# Side-chain substitutions in a minibinder against a DUF3168 domain-containing protein

The starting design was a 94-residue minibinder that lay against its target, a DUF3168 domain-containing protein, through its first and fourth helices. All structures and binding changes described here were predicted by computation, and none was checked by measurement.

Target sequence: MSLITEIADAVAHELNTANASTFSQSFTAQRSVLPLFDLEDLKELKVTVVPKSVEINGSTRSVSQYDITVDIGIQRKLSNSSTVDAQVESLGMLVDEIAEYLRQRKLTSAAFAAWVSSTNDPVYAVEHLAEKRVFTSVLTVTYRAMK

Starting design: SGREREVREAIEGALEEAEEVLKNWAERNGSEDAEMAVAEVRRIRRANADGASLDELLRRFQALHDRIAREAPDDPMLIRIVRHFLMLIIRAVQ

Here is the predicted structure of the unmutated complex.
Amino acid sequence: MSLITEIADAVAHELNTANASTFSQSFTAQRSVLPLFDLEDLKELKVTVVPKSVEINGSTRSVSQYDITVDIGIQRKLSNSSTVDAQVESLGMLVDEIAEYLRQRKLTSAAFAAWVSSTNDPVYAVEHLAEKRVFTSVLTVTYRAMK
Amino acid sequence: SGREREVREAIEGALEEAEEVLKNWAERNGSEDAEMAVAEVRRIRRANADGASLDELLRRFQALHDRIAREAPDDPMLIRIVRHFLMLIIRAVQ
């Protein structure tokens, strides 16, 4: 199993083992190669962890620095029972909670890796919202391992 | 008026979302405080539909927030959820 797959699985596991009171909305995180969902699937909130990149830099002659990046996609088709604005705001709150949870947290199943940074881009994909009534946000998280 | 209708629709949207989020929270965590919050949100929704003043709706939601913060200090995410929706309602009224 590759280093980035191991870290992506560890991120999904960390999110799934958070206690019930950690996040404002319920989800099961899945590691995925392609975060493609039908609109039917997106009636339920989907949180996917997708391997993105590996950057390797020399540190010493026997140790290299690995910067591993994963994308966390947070997606849901918006319901007709509430306004677009209210749903986007509550899902945005959830994205913030996920970022806060992972910040400086050791990954239980990948304790060799340390959190470095997170970026939320896009905060949400306007075209998904306008064209499909789907909230899509991407949280990109970087972990560092010395190997 | 057209503007008042827009504000009441925005408040209804925030209240519907609050009810759904809080209901799921109560079920997930077995939270009696969240169950009480759901019941009060439902009452505020009814008051909005019945034309209660916007100030009254805001006062009731503010009181709900203050009660949760006082009675569930060990549940910071529940307090945060209620505060989030209070801010949405404040924005809609302004």

Helix 1 of the binder ran from the target's Ser81 and Ser82, past a target helix bearing Ala86, Gln87 and Ser90, to the target loop spanning Ala20 to Ser26. Helix 4 touched the same loop and faced the target's helical residues Glu89, Met93, Glu97 and Glu100. Each candidate carried one substitution and was compared with the parent, the best design up to that point.

## 1. E17S

Glu17, in binder helix 1, packed against the target's Ala86, Gln87 and Ser90 and hydrogen-bonded to Ser90. The prediction placed E17S far below the parent, which was retained. The candidate had no reliable binding pose. Serine was probably too short to cover the surface that glutamate had reached.

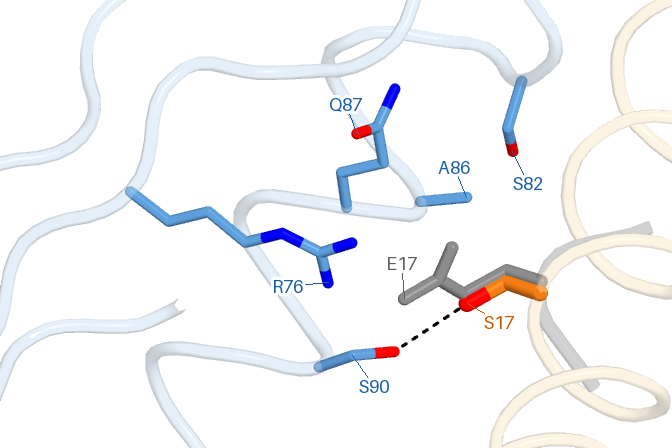
E17S, with the old side chain in gray, the new one in orange, and target residues including Ala86, Gln87 and Ser90 in blue. Throughout, dashed lines are the polar contacts of just the one model drawn; the text follows the consensus of the predictions, so the two can differ.

## 2. E17H

Histidine next replaced the binder's Glu17 beside the target's Ala86, Gln87 and Ser90. Predicted affinity fell sharply, and the parent stayed. His17 still packed on Ala86 and Gln87 and hydrogen-bonded to Ser90. Elsewhere, the binder's Glu16, Glu20 and Leu88 gained contacts with the target's Ser82, Arg76 and Ala86, respectively. These contacts did not explain the loss.

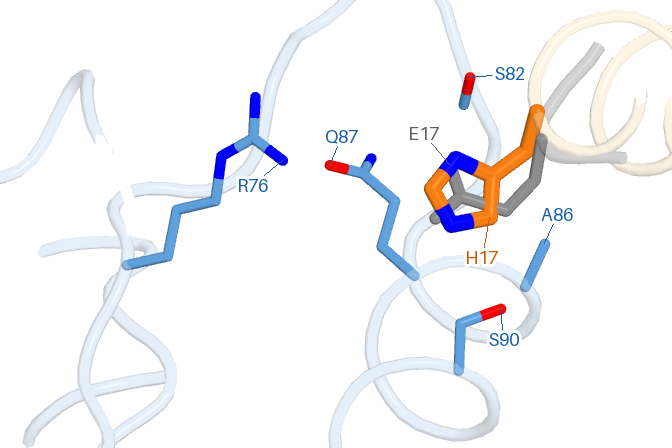
E17H beside the target's Arg76, Ser82, Ala86, Gln87 and Ser90.

## 3. H84Y

His84, in binder helix 4, rested on the target's Glu89 and Met93. Introducing H84Y greatly loosened modelled binding, and the candidate was discarded. Tyr84 kept this packing and added hydrogen bonds to the side chain and backbone of Glu89, but the binder's Asn29 lost its packing on target Ala20 and its hydrogen bond to the Ser21 backbone. The larger ring may have shifted the binder at the expense of its hold on the loop.

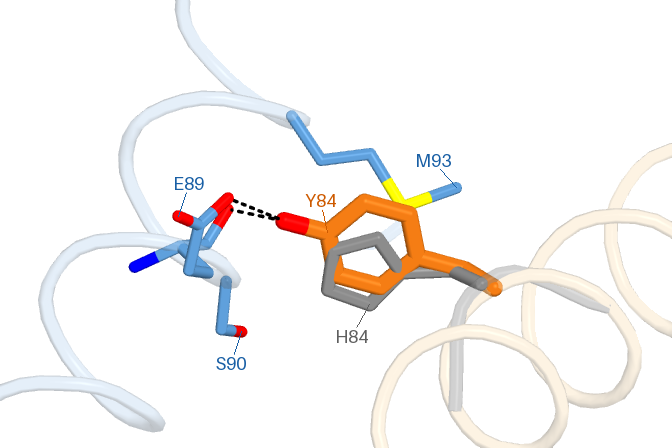
H84Y with the target's Glu89, Ser90 and Met93.

## 4. E17K

E17K reversed the charge of the binder glutamate that lay on the target's Ala86, Gln87 and Ser90. It was predicted to make the binder far less adherent and was not kept. No dependable pose emerged. A long, positively charged side chain may have suited this site poorly, perhaps because the target's Arg76 was nearby.

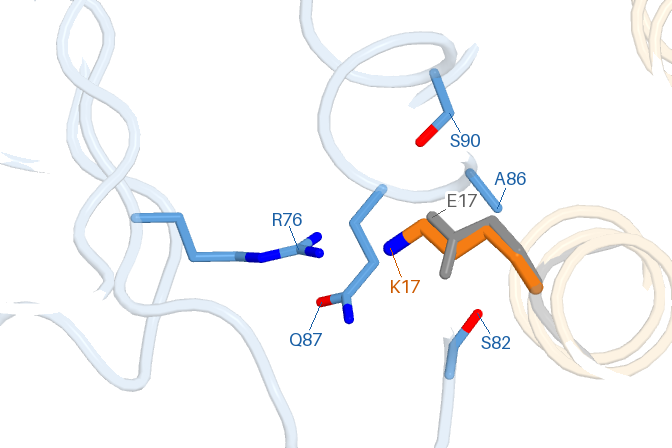
E17K laid onto the parent's pose, near the target's Arg76, Ala86, Gln87 and Ser90.

## 5. R91Q

Arg91, in binder helix 4, formed a salt bridge with the target's Glu89. The expected effect of R91Q was to reduce binding, so arginine remained. Gln91 made no persistent contact with the target. Being shorter and neutral, it could not replace the charge pair, which probably accounted for the decline.

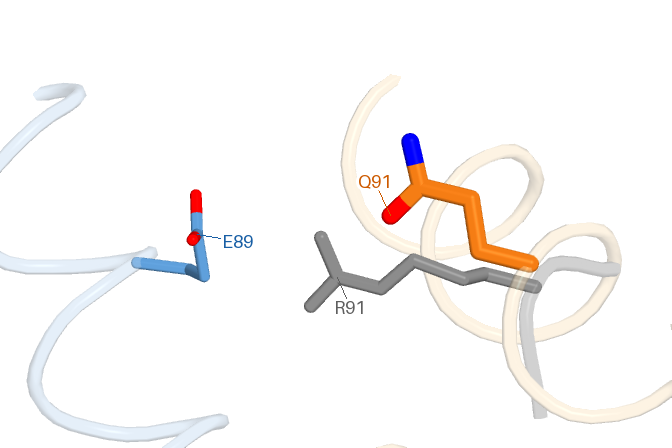
R91Q opposite the target's Glu89.

## 6. E17T

Threonine was tested in place of the binder's Glu17, which touched the target's Ala86, Gln87 and Ser90. It hurt predicted binding, though less than serine had, and was set aside. Thr17 packed only on Ala86 and hydrogen-bonded to the target's Ser82, while binder Glu20 paired with target Arg76. Its extra methyl group may have preserved some packing that serine could not.

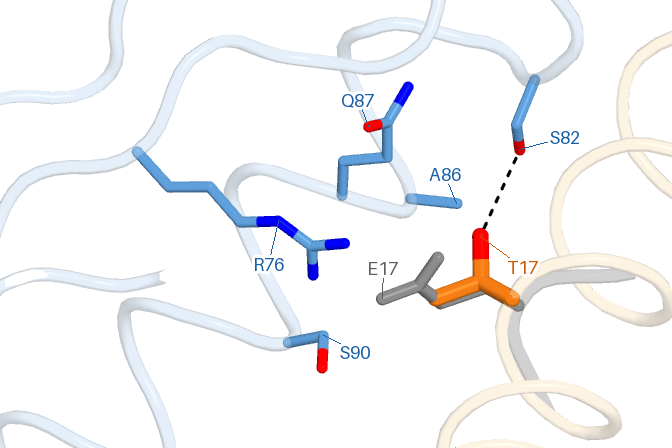
E17T among the target's Arg76, Ser82, Ala86, Gln87 and Ser90.

## 7. R80H

Arg80, in binder helix 4, packed on the target's Met93 and formed a salt bridge with Glu100. R80H came out far beneath the parent in predicted binding and was dropped. The model could not place the candidate with confidence. Histidine, shorter and mostly uncharged at neutral pH, was presumably unable to sustain the salt bridge.

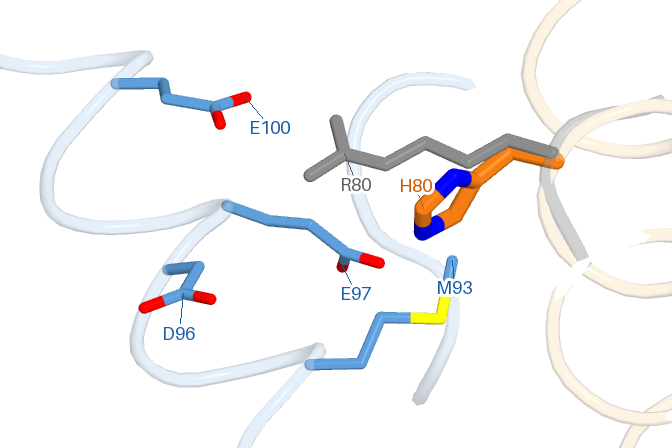
R80H laid onto the parent's pose, with the target's Met93, Asp96, Glu97 and Glu100.

## 8. N29P

The binder's Asn29, in helix 1, packed on the target's Ala20 and Ser21 and hydrogen-bonded to the Ser21 backbone. Under N29P, computed affinity went down steeply, and the parent was unchanged. No convincing pose was found. Proline lacks asparagine's side-chain amide, so it probably could not engage the loop backbone, and it may also have distorted the helix.

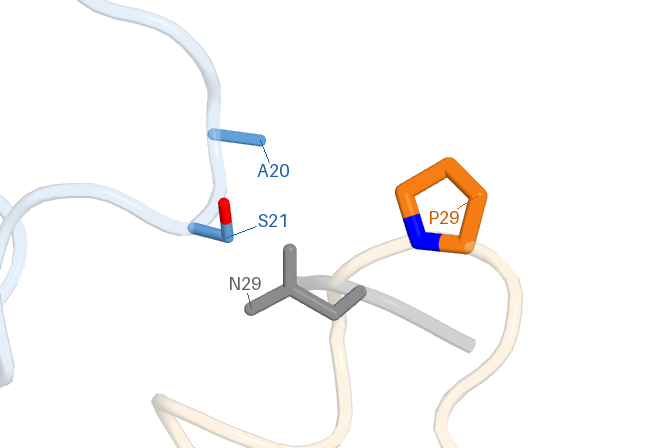
N29P beside the target's Ala20 and Ser21.

## 9. R80E

R80E put a negative charge where the binder's arginine had met the target's Met93 and Glu100. It severely weakened modelled binding and was rejected. The binding pose was again uncertain. Glutamate would have faced the target's Asp96, Glu97 and Glu100, probably exchanging attraction for repulsion. Together with R80H, this suggested a need for a long, positive side chain.

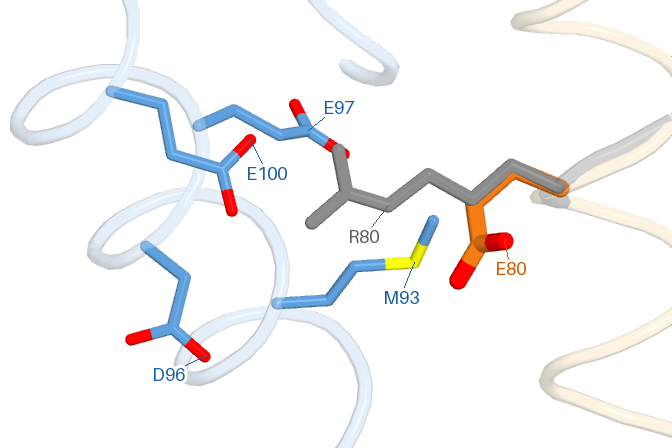
R80E laid onto the parent's pose, facing the target's Met93, Asp96, Glu97 and Glu100.

## 10. E17L

Leucine offered a nonpolar replacement for the binder's Glu17 against the target's Ala86, Gln87 and Ser90. E17L left the binder about as adherent as before in the prediction, and the parent was kept. Leu17 packed on Ala86 and Gln87 without bonding to Ser90. The binder's Glu20, Arg28 and His84 gained polar contacts with the target's Arg76, Ser24 backbone and Ser90, respectively, while binder Trp25 left target Ser24.

Leucine was thus tolerated without the Ser90 hydrogen bond, whereas histidine had fared badly with it. Size and shape seemed to matter more here than that bond or a negative charge.

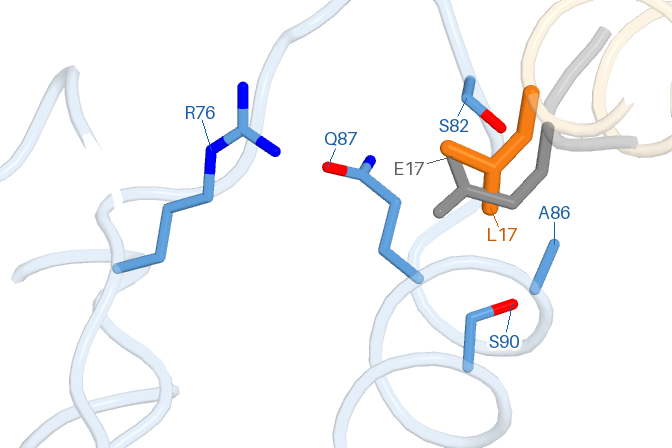
E17L with the target's Arg76, Ser82, Ala86, Gln87 and Ser90.

## 11. W25Y

Trp25, in binder helix 1, lay against Ser21 and Ser24 of the target loop. The predicted effect of W25Y was to improve binding, and this candidate became the parent. Tyr25 packed only on Ser21, but binder Arg28 now packed on target Ala20, and binder Met77 on target Ser21 and Phe23. The smaller ring probably allowed neighbouring side chains to settle closer to the loop.

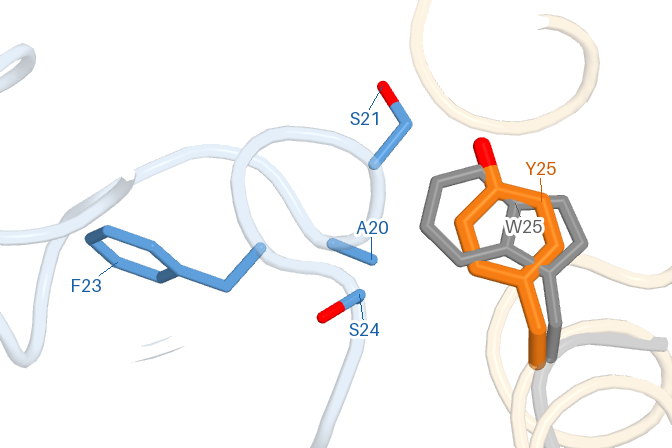
W25Y beside the target's Ala20, Ser21, Phe23 and Ser24.

## 12. N29W

In the new parent, the binder's Asn29 packed on the target's Ala20 and Ser21 and hydrogen-bonded to both backbones. N29W badly hurt predicted binding and was not carried forward. The candidate lacked a trustworthy pose. Tryptophan may have been too bulky and, like proline, could not supply the compact amide that seemed to suit this loop.

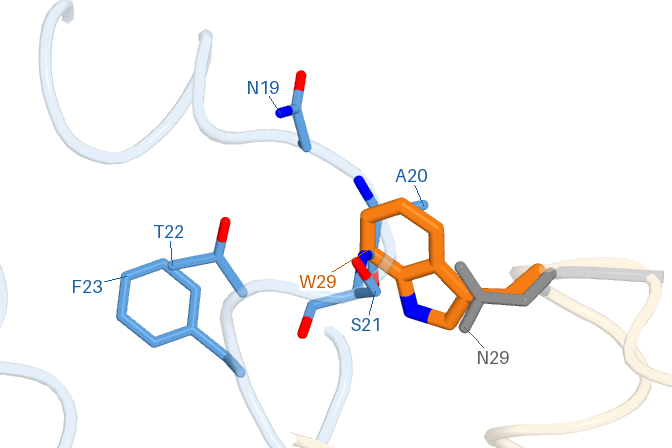
N29W laid onto the parent's pose, against the target loop from Asn19 to Phe23.

## 13. V21I

The binder's Val21, in helix 1, only grazed the target's Ser24 and Gln25. The prediction placed V21I above the parent, and it became the new parent, with Tyr25 retained. Ile21 packed on target Gln25, although binder Glu17 lost its hydrogen bond to target Ser90. Isoleucine has one more carbon than valine, and that reach probably closed a small gap.

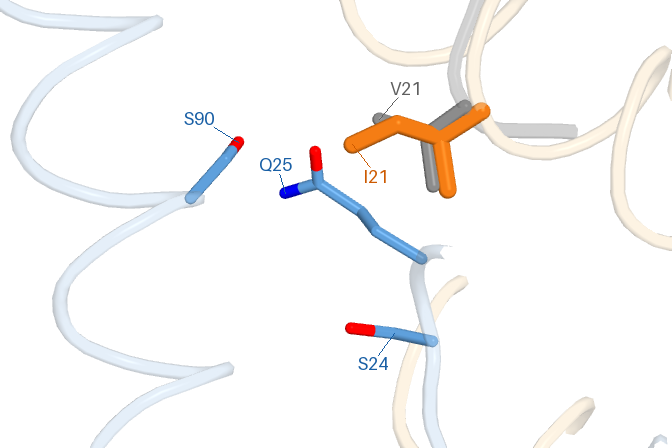
V21I with the target's Ser24, Gln25 and Ser90.

## 14. E12D

Glu12, in binder helix 1, had no lasting contact with the target. Under E12D, predicted affinity held about steady, and the parent stayed. Asp12 was likewise out of contact. Shortening a side chain outside the interface while keeping its charge presumably changed little for the target.

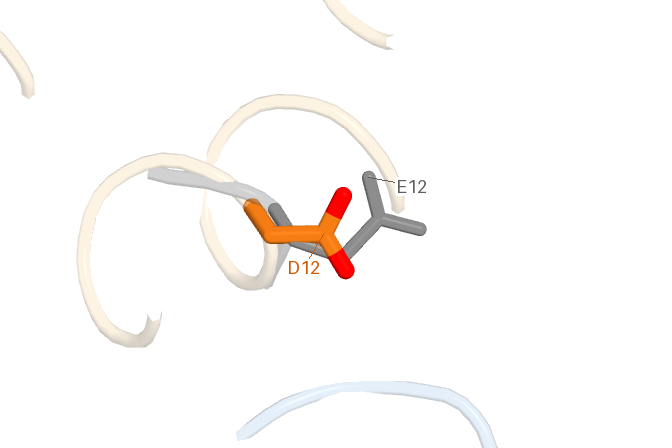
E12D, with no target residue close enough to be drawn.

## 15. R28Q

Arg28, in binder helix 1, hydrogen-bonded to the backbones of the target's Ala20 and Phe23 and packed on Ala20 and Ser26. R28Q greatly loosened modelled binding and was discarded. Gln28 reached only Ser26, packing and hydrogen-bonding there. The binder's Asn29 lost target Ala20, and its Gly13 lost a backbone hydrogen bond to target Ser82.

New contacts from binder Glu16 and Glu17 to target Ser82, and from Glu17 to Ser90, did not compensate. Glutamine probably lacked the reach to anchor the loop backbone.

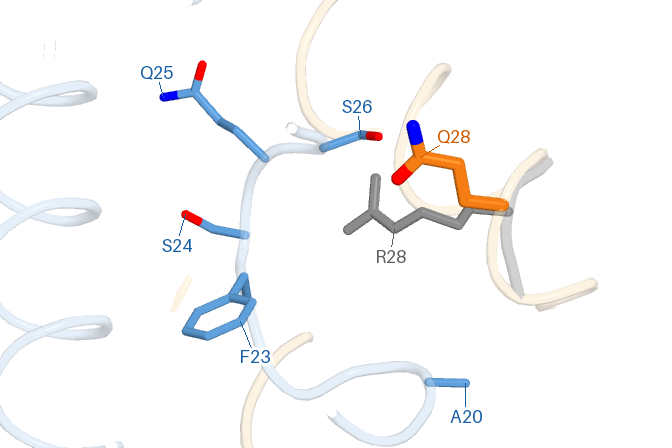
R28Q beside the target's Ala20, Phe23, Ser24, Gln25 and Ser26.

## 16. E9S

Glu9, early in binder helix 1, just brushed the target's Thr83. E9S made the binder neither appreciably more nor less adherent in the prediction, and the parent was retained. Ser9 had the same marginal contact, suggesting that this peripheral position contributed little.

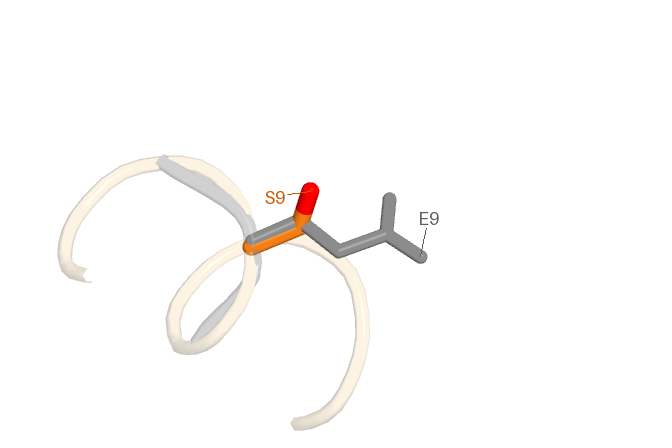
E9S, with no target residue near enough to be shown.

## 17. R28N

R28N placed a short amide where the binder's arginine had bonded to the target's Ala20 and Phe23 backbones. Its computed effect was to reduce binding greatly, and arginine was kept. Asn28 scarcely reached target Ser26. As with glutamine, binder Glu17 gained hydrogen bonds to target Ser82 and Ser90, while binder Gly13 and Asn29 lost theirs to Ser82 and Ala20. Asparagine, too, appeared too short for the loop.

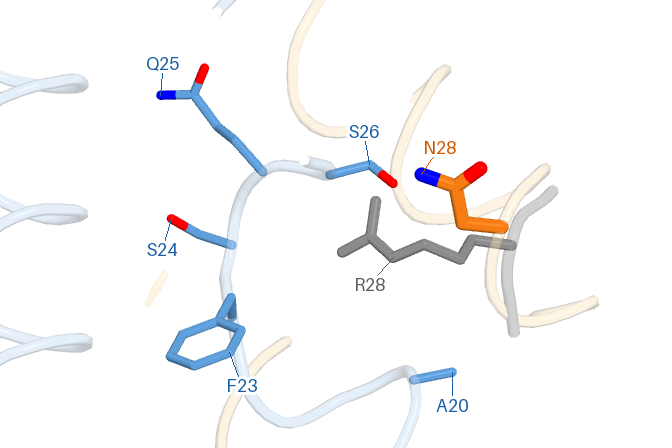
R28N near the target's Ala20, Phe23 and Ser26.

## 18. R28K

R28K conserved the positive charge of the binder arginine that joined the target's Ala20 and Phe23 backbones. It hurt predicted binding, though less than either amide had, and was not adopted. Lys28 packed on Ala20 and bonded to its backbone but missed Phe23 and Ser26, and binder Asn29 lost its hydrogen bond to Ala20. Length and charge probably recovered part of the interaction, while bridging the loop seemed to require arginine's broad guanidinium group.

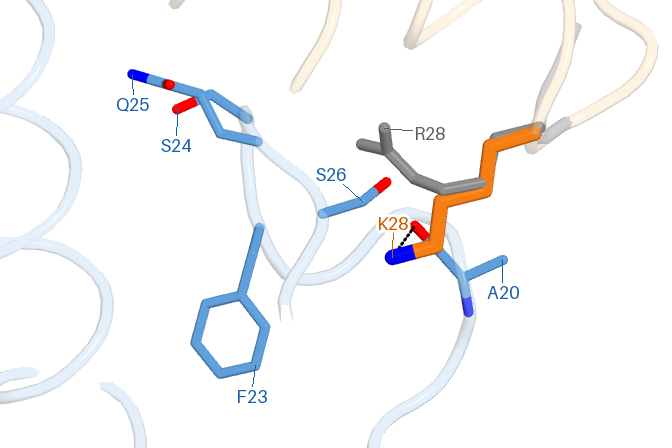
R28K with the target's Ala20, Phe23 and Ser26.

## The final design

The best design combined W25Y and V21I. It was predicted to bind far better than the starting design, with a confidently modelled interface.

Final design: SGREREVREAIEGALEEAEEILKNYAERNGSEDAEMAVAEVRRIRRANADGASLDELLRRFQALHDRIAREAPDDPMLIRIVRHFLMLIIRAVQ

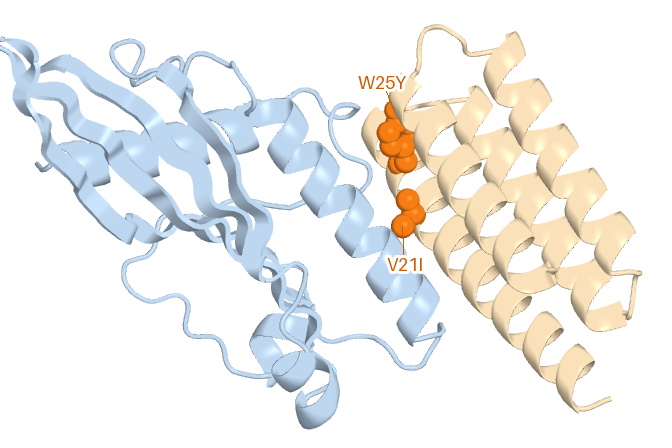
The final complex, with the target in pale blue, the binder in pale orange, and the substituted side chains as orange spheres.

## What the target wanted from a binder

At the target loop from Ala20 to Ser26, the predictions favored the binder's Arg28 and Asn29 for hydrogen bonding to the backbone, supported by close packing from Ile21, Tyr25, Met77 and Ile81. Both gains came from small adjustments in size here. Shorter side chains or lysine at binder position 28, and proline or tryptophan at 29, were disfavored.

Along the target helix, the predictions favored arginine at binder positions 80 and 91, opposite the target's Glu100 and Glu89, and disfavored removing or reversing those charges. Binder position 84 did better with histidine than with the larger tyrosine. Position 17 accepted medium-sized glutamate or leucine against the target's Ala86 and Gln87, but not serine, threonine, histidine or lysine, while the peripheral positions 9 and 12 tolerated the substitutions tried. Throughout, the predictions favored preserving the loop contacts and salt bridges over adding hydrogen bonds elsewhere.